# Editing a nanobody against the chaperone NapD

We began with a nanobody of 120 residues, modelled with its three CDR loops and part of its framework resting against strands and neighbouring loops of the chaperone NapD. Nothing was measured in a lab: the structures and the effect of each edit were all computed predictions.

The target sequence: MDDNEWHVCGLVLQAKPARIAQLIDDLLAIPGTEIPTSDAALGKLVVVMQAARSDVLLNHIESARNLDGVLAVSLVYHQQESQGEEIP

The starting nanobody: QWQLVESGGGLVQAGGSLRLSCTASGFTISDFNMGWYRQTAGNEREWVALILIEGSGIYADSVKGRFTISRDNAKNTVYLQMNSLKPEDTAVYYCTAFGLMPAGGRVRYWGQGTPVTVSS

Predicted structure:
């Protein structure tokens, strides 16, 4: 069993509240995408994207950024100490 | 076939700590994103924390700084260290695994849950 052939990223999207339902559908159409949580009232989605290659993952992140109603995209994680707070 | 078993739940006073464990059988946790959700009666499951395949932890705002997710691949076990517990953390905590299978299919598995009660 091979380790780490997959590239993965967590995202927090800020979006127009009225767009959340459609954004869920649009995001799930992107291969390798999961949505752990969303909050229509707050206009927030937490998204996980997974792909076999890093350039594919980056293209998928850019596709999410360009969806109608997305106001901001934050990469939640790939470095623990750069947050300067809690340590997992 | 594939199974997740949670343990470590219980009764604790506010300000206290608990560590939840989730042991997998039938699959190797290092191939999957692992996580914790929680649920109170009459409500939908609420996301708490994820640990991604590459080891990054992501937390819900309500638990950030208080909870830590980790994994021990040799024991095929994911942990949730819960510190500074509050009464609003009272819930049944569920372990989950998700990701892509080598053949490309999506998978999601859930455990049976372990109850946590935080008394005021």
């Amino acid at each position: 069993m091979d380790d780490n052939e997959w590239h993965v990223c967590g995202l927090v999207l800020q979006a127009k509240p009225a767009r959340i339902a459609q954004l869920i559908d649009d995001l799930l159409a992107i291969p390798g995408t999961e949505i752990p949580t969303s909050d229509a009232a707050l206009g927030k989605l937490v998204v996980v994207m997974q792909a076999a290659r890093s350039d594919v993952l980056l293209n998928h992140i850019e596709s999410a950024r360009n969806l109608d109603g997305v106001l901001a995209v934050s990469l939640v994680y790939h470095q623990q100490e750069s947050q300067g707070e809690e340590i997992p | 076939q594939w199974q997740l078993v949670e343990s470590g739940g219980g009764l604790v006073q506010a300000g206290g700590s608990l560590r939840l464990s989730c042991t997998a059988s039938g699959f190797t946790i290092s191939d999957f994103n692992m996580g914790w959700y929680r649920q109170t009666a009459g409500n939908e499951r609420e996301w708490v924390a994820l640990i991604l395949i590459e080891g990054s932890g992501i937390y819900a705002d309500s638990v950030k700084g208080r909870f830590t997710i980790s994994r021990d691949n040799a024991k095929n076990t994911v942990y949730l260290q819960m510190n500074s517990l509050k009464p609003e953390d009272t819930a049944v905590y569920y372990c989950t695994a998700f990701g892509l299978m080598p053949a490309g299919g999506r998978v999601r598995y859930w455990g049976q849950g372990t109850p946590v009660t935080v008394s005021s």

Residues are numbered sequentially along each chain, not by an antibody scheme. In the binder's CDR1, Asn33 hydrogen-bonded to target Gln50. Along CDR2, Leu50 lay on NapD's Pro36, Leu52 on its Val8, Cys9 and Val48, Glu54 on its Val8, Ser56 on its Tyr77, and Ile58 on its Val76.

In CDR3, Phe98 covered target Glu34 and Val48, and Leu100 met target Trp6, Gly32 and Gln50. Binder Arg106 hydrogen-bonded to the backbone of target Thr33, while Arg108 formed a salt bridge with target Glu34. From the framework, Trp47 leaned on NapD's Pro36, Thr37 and Val46, and Asp61 paired with its Lys44.

Each variant was made from, and compared with, the best design up to that point, which we will call the reference.

## Variant 1: Gly57 to Thr

Changing Gly57 to Thr in CDR2 was expected to help binding. The glycine had no consistent contact with NapD, and the threonine only grazed target Val76. So small a contact hardly explains the gain, though threonine may have steadied the loop by limiting backbone flexibility. This variant became the reference.

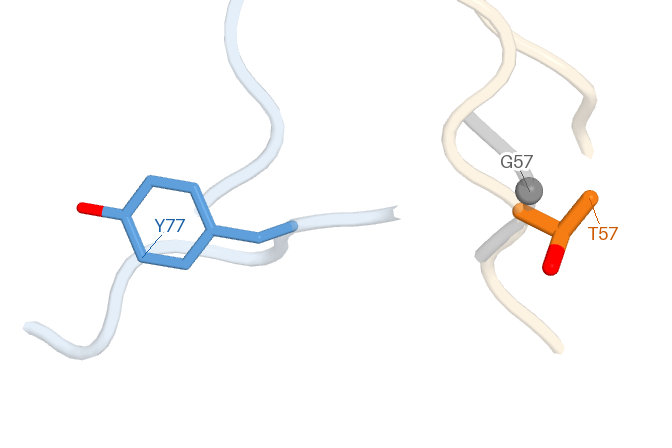
Gly57 to Thr beside target Tyr77, with the old side chain in gray, the new one in orange and the target in blue. Only one of the repeated predictions is pictured each time, with dashes for its possible hydrogen bonds; the text counts only contacts that most of the models share.

## Variant 2: Gly99 to Ile

With Gly99 to Ile in CDR3, the nanobody was expected to be a far weaker binder. The glycine had brushed target Gln50, whereas isoleucine packed against target Trp6. Elsewhere, binder Leu100 gained contact with target Thr33, Pro102 with target Trp6, and Arg106 made a salt bridge to target Glu34. A close approach of like charges, binder Lys64 and target Lys44, also disappeared. These apparently favorable changes did not explain the result.

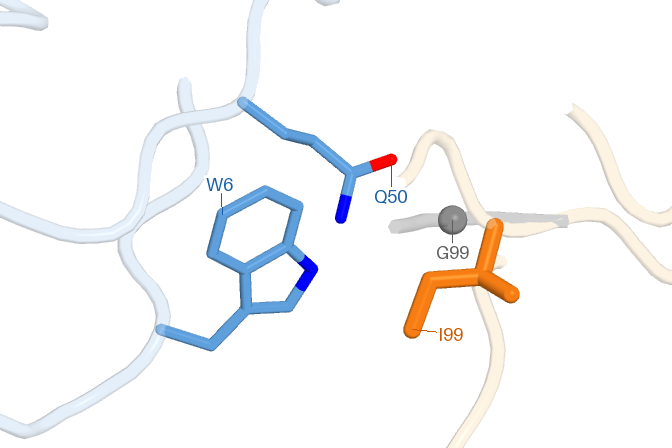
Gly99 to Ile, shown with target Trp6 and Gln50.

## Variant 3: Glu54 to Leu

The CDR2 edit Glu54 to Leu was expected to hurt badly. In the reference, the glutamate made only glancing contact with target Val8. Leucine might seem a natural partner for valine, but this variant could not be placed reliably on NapD. Perhaps the position needed a polar group.

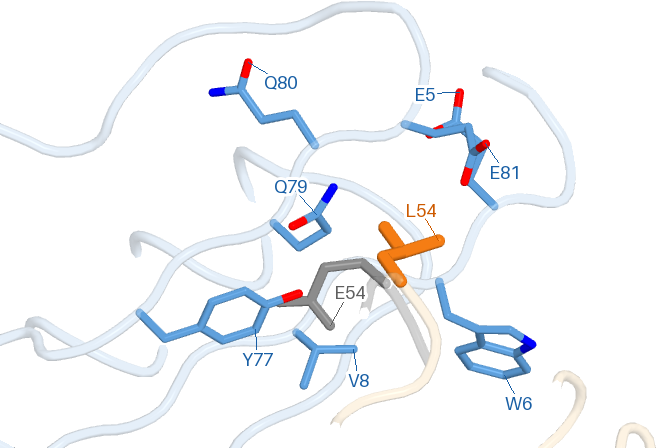
Glu54 to Leu among target residues including Trp6, Val8 and Tyr77.

## Variant 4: Glu54 to Asp and Gly99 to Val

Together, Glu54 to Asp and Gly99 to Val were expected to give a much weaker binder. The shorter aspartate sat more fully on target Val8 and hydrogen-bonded to target His78, while valine, like the glycine before it, only skimmed target Gln50. However, the nanobody shifted, and its Ser56 lost a hydrogen bond to the backbone of target His78. Neither edit could be blamed individually.

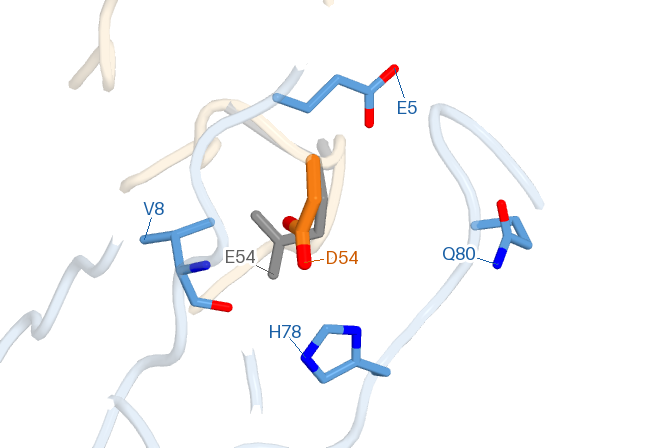
Glu54 to Asp with target Glu5, Val8, His78 and Gln80.

## Variant 5: Asn33 to His

In CDR1, Asn33 to His was expected to hurt severely. Asparagine had hydrogen-bonded to target Gln50, and with histidine no dependable binding arrangement emerged. Histidine can make hydrogen bonds too, but its larger ring probably could not reproduce the geometry of the small amide.

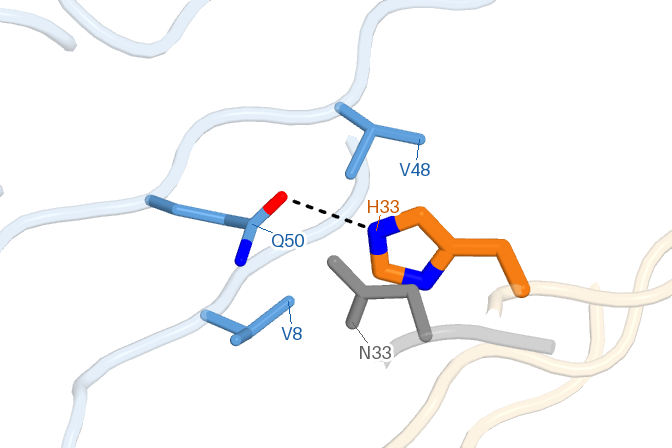
Asn33 to His near target Val8, Val48 and Gln50.

## Variant 6: Arg108 to His

The variant carrying Arg108 to His in CDR3 was expected to be a far weaker binder. Arginine had formed a salt bridge with target Glu34; after the edit, the nanobody's placement was uncertain. Histidine is shorter and mostly uncharged at neutral pH, so it likely lacked both the reach and the charge for that pairing.

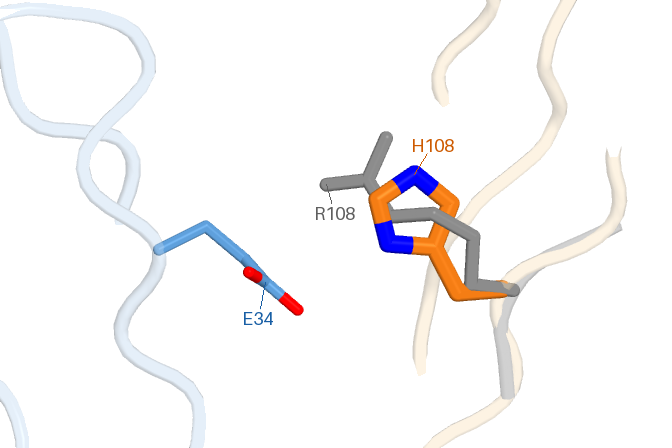
Arg108 to His beside target Glu34, with the variant laid onto the reference's pose.

## Variant 7: Glu54 to Asn and Ile58 to Val

Two CDR2 edits, Glu54 to Asn and Ile58 to Val, were jointly expected to hurt a great deal. Glu54 had lightly touched target Val8, and Ile58 had rested on target Val76. One edit removed a charge and the other trimmed a hydrophobic side chain, but the resulting complex was too uncertain to show which mattered.

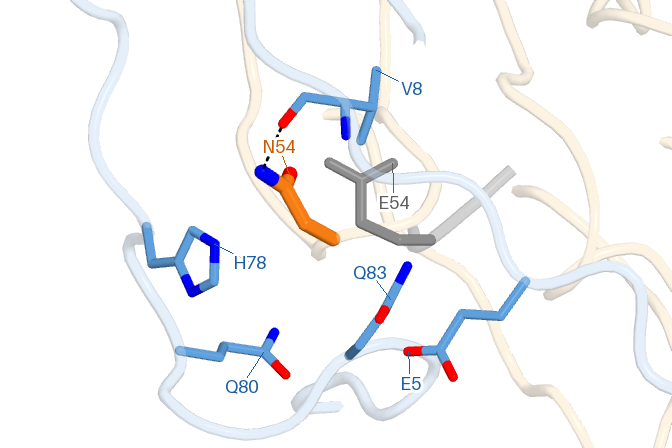
Glu54 to Asn with target residues including Val8, His78 and Gln80.

## Variant 8: Phe98 to Tyr

Changing Phe98 to Tyr in CDR3 was expected to produce a much weaker binder. The phenylalanine ring had lain against target Glu34 and Val48, and the tyrosine variant had no convincing fit. Tyrosine adds just a hydroxyl, which suggests that this spot lacked either the room or a suitable hydrogen-bond partner for it.

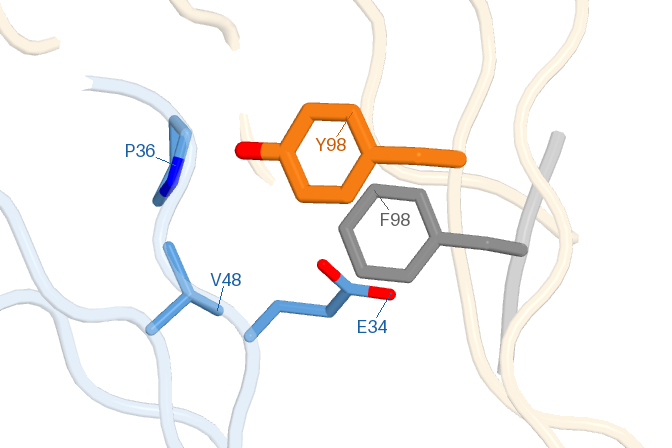
Phe98 to Tyr alongside target Glu34, Pro36 and Val48.

## Variant 9: Leu100 to Arg

Further along CDR3, Leu100 to Arg was expected to hurt sharply. Leucine had nestled against target Gly32 and Gln50, while no trustworthy contacts could be assigned to arginine. A long, charged side chain is costly to shield from water, and it may have been ill suited to a space filled by a compact hydrophobic one.

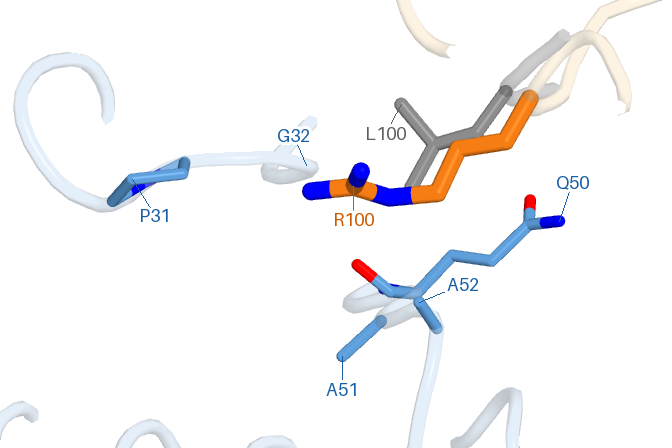
Leu100 to Arg, overlaid on the reference's pose, near target Gly32, Gln50 and Ala51.

## Variant 10: Glu54 to Asn

With Glu54 to Asn alone, the nanobody was expected to be a stronger binder. Where glutamate had only grazed target Val8, asparagine packed against it and hydrogen-bonded to its backbone, although binder Ser56 lost its bond to the backbone of target His78. A short, neutral amide seems well suited to this strand, since it can both donate and accept hydrogen bonds, which leucine and charged aspartate cannot.

This became the reference, carrying Thr57 and Asn54. It differed from variant 7 only at position 58, which pointed to Ile58 to Val as the damaging edit in that pair.

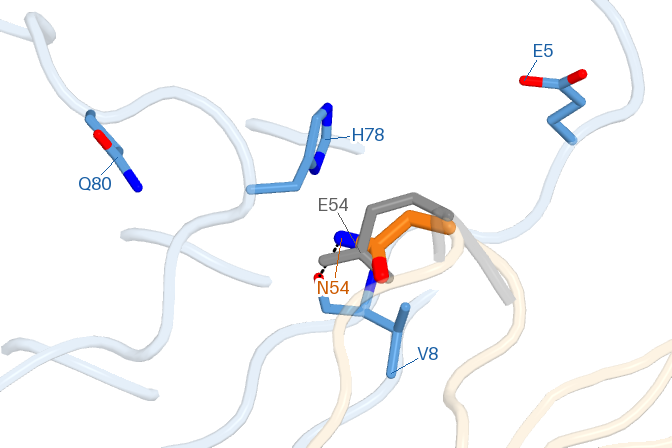
Glu54 to Asn with target Glu5, Val8, His78 and Gln80.

## Variant 11: Asn33 to Val

Back in CDR1, Asn33 to Val was expected to hurt greatly. Asparagine had kept its hydrogen bond to target Gln50, and the valine variant found no well-defined position on NapD. Valine is similar in size but has no polar group, so being small was apparently not enough.

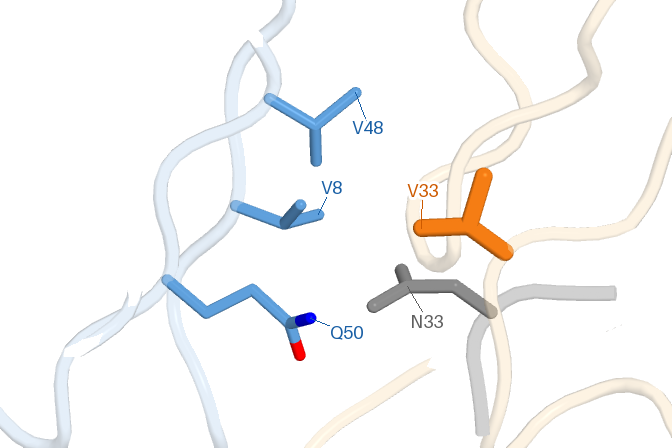
Asn33 to Val beside target Val8, Val48 and Gln50.

## Variant 12: Ser56 to Leu and Met101 to Gly

Combining Ser56 to Leu in CDR2 with Met101 to Gly in CDR3 was expected to help. Serine had only skimmed target Val76, Tyr77 and His78, whereas leucine packed against all of them. Methionine had brushed target Trp6, and glycine made no lasting contact. Meanwhile, binder Ile53 settled onto target Val8, and Leu100 exchanged target Gly32 for Ala51.

Fuller hydrophobic packing by Leu56 is a plausible explanation, but a more flexible CDR3 could also have contributed, and the edits were never separated. Both were carried into the new reference.

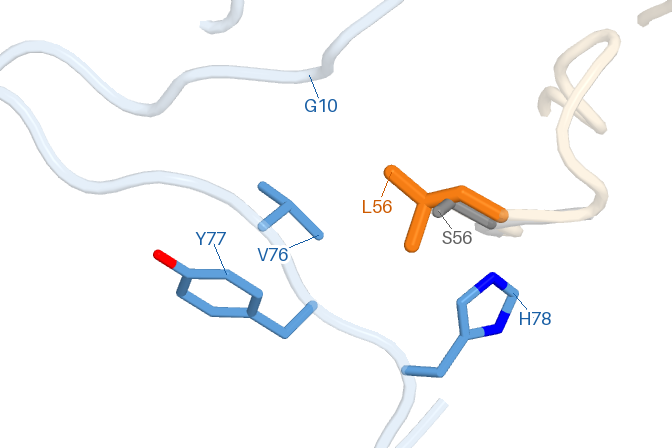
Ser56 to Leu with target Gly10, Val76, Tyr77 and His78.

## Variant 13: Phe98 to Tyr

On this updated reference, Phe98 to Tyr was expected to yield a far weaker binder. Phenylalanine had still covered target Glu34 and Val48, and tyrosine again left the complex poorly defined. The intervening edits had apparently done nothing to accommodate the hydroxyl.

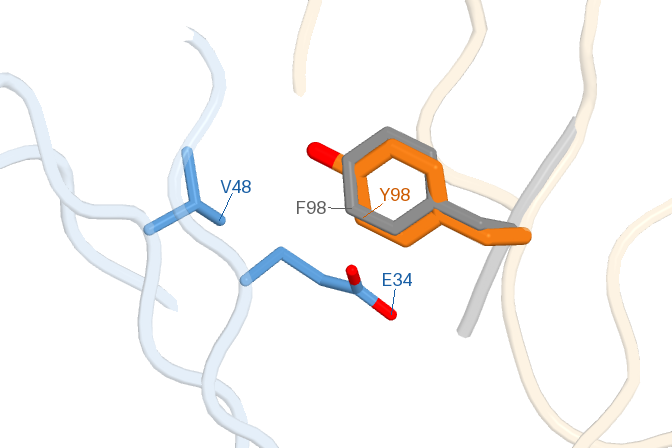
Phe98 to Tyr, superimposed on the reference's pose, with target Glu34 and Val48.

## Variant 14: Ile53 to Tyr

In CDR2, Ile53 to Tyr was expected to hurt binding. Isoleucine had rested on target Val8, and tyrosine kept that contact while extending to target His7 and Gln50. The wider footprint did not account for the decline, and it showed that touching more of the target need not improve a design.

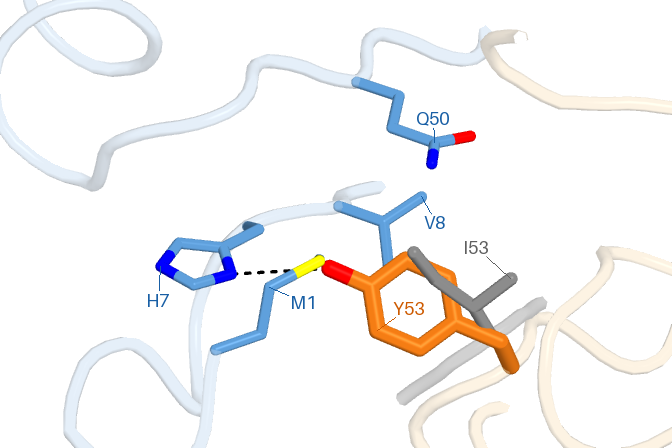
Ile53 to Tyr among target Met1, His7, Val8 and Gln50.

## Variant 15: Leu52 to Tyr and Gly99 to Tyr

The nanobody with Leu52 to Tyr in CDR2 and Gly99 to Tyr in CDR3 was expected to be a much weaker binder. Leucine had spanned target Val8 and Val48, and glycine had just reached target Gln50. With both tyrosines, no reliable complex emerged. The rings may have crowded the target's strands, though either edit could have been responsible.

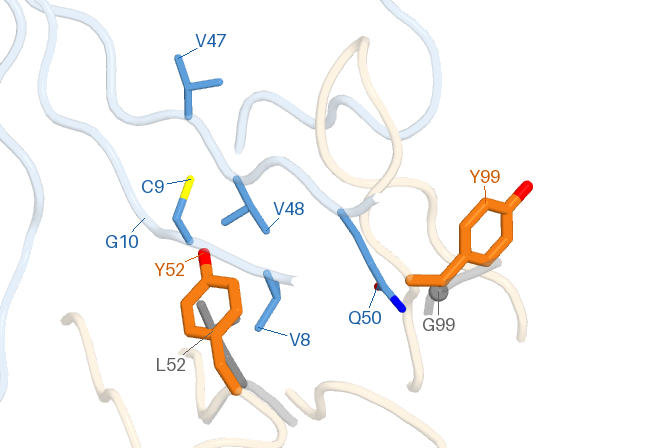
Leu52 to Tyr and Gly99 to Tyr, laid onto the reference's pose, near target Val8, Val48 and Gln50.

## Variant 16: Leu100 to Arg

Made next to Gly101 this time, Leu100 to Arg was expected to hurt severely. Leucine now lay against target Gln50 and Ala51, and with arginine the nanobody's position was again unresolved. Even a flexible neighbour seemed unable to make the long, charged side chain acceptable.

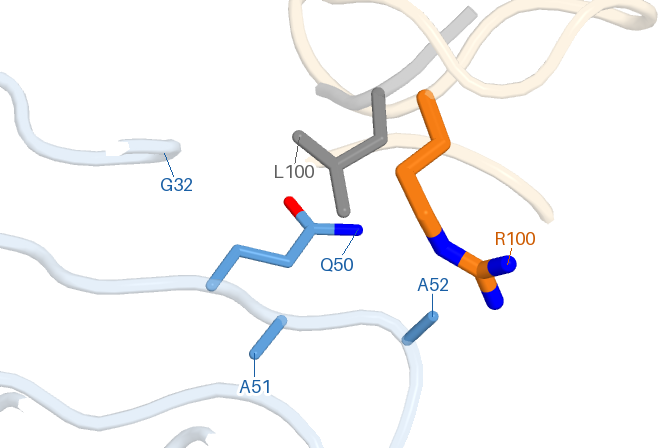
Leu100 to Arg, overlaid on the reference's pose, with target Gly32, Gln50, Ala51 and Ala52.

## Variant 17: Asn33 to Ile

The CDR1 edit Asn33 to Ile was expected to make a far weaker binder. It removed the amide that bonded to target Gln50, and the variant could not be positioned with any certainty. Taken with histidine and valine, this suggested that the site needed both the compact shape and the hydrogen bonding of asparagine.

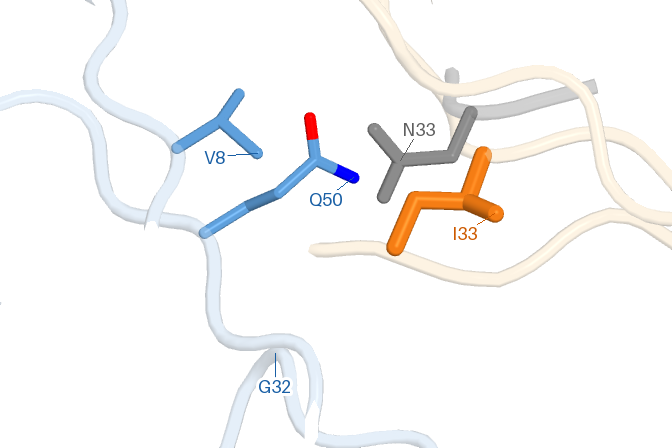
Asn33 to Ile near target Val8, Gly32 and Gln50.

## Variant 18: Ile53 to Lys and Leu100 to Arg

Pairing Ile53 to Lys with Leu100 to Arg was expected to hurt badly. Ile53 had packed against target Val8, and Leu100 against target Gln50 and Ala51. With positive charges at both positions, no credible arrangement was found. The arginine had been very damaging alone, so the lysine's own effect remained unknown.

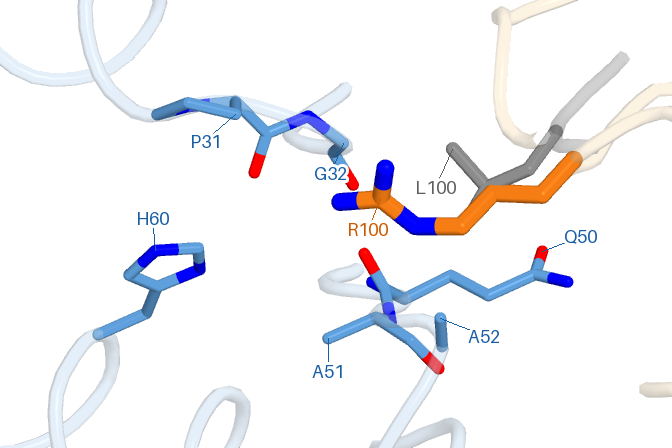
Leu100 to Arg, with the variant superimposed on the reference's pose, among target residues including Gly32, Gln50 and Ala51.

## The design with Thr57, Asn54, Leu56 and Gly101

The best design overall was variant 12, which combined Gly57 to Thr, Glu54 to Asn, Ser56 to Leu and Met101 to Gly. It was expected to be a far stronger binder than the start, and its interface was predicted with confidence.

Its sequence: QWQLVESGGGLVQAGGSLRLSCTASGFTISDFNMGWYRQTAGNEREWVALILINGLTIYADSVKGRFTISRDNAKNTVYLQMNSLKPEDTAVYYCTAFGLGPAGGRVRYWGQGTPVTVSS

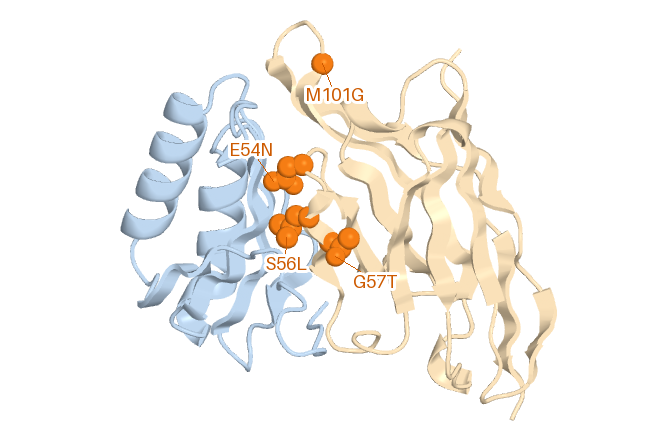
The whole final complex, with NapD in pale blue, the nanobody in pale orange and the side chains that differ from the start as orange spheres.

## What NapD wanted from a binder

The predictions favored closely fitted hydrophobic side chains over the target's strands and adjoining loops. Binder Trp47 and Leu50 covered target Pro36, Leu52 and Ile53 met target Val8, Phe98 lay on target Val48, and Leu100 on target Gln50 and Ala51. Near the target loop from Val76 to His78, the favored binder had threonine at 57, isoleucine at 58 and leucine at 56, the last tested only together with glycine at 101.

Among the polar contacts, the predictions favored short amides at binder positions 33 and 54, bonding to target Gln50 and the backbone of target Val8, and arginine at 108 opposite target Glu34. Binder Asp61 also paired with target Lys44, and Arg106 bonded to the backbone of target Leu28, Ile30 and Thr33, though neither position was varied.

By the same predictions, a designer should avoid giving up Asn33 or Arg108, adding a hydroxyl to Phe98, shortening Ile58, or placing arginine at 100, leucine at 54 or tyrosine at 53. Position 99 was best left as glycine, since every variant that enlarged it was expected to be a far weaker binder, although only isoleucine was tried alone.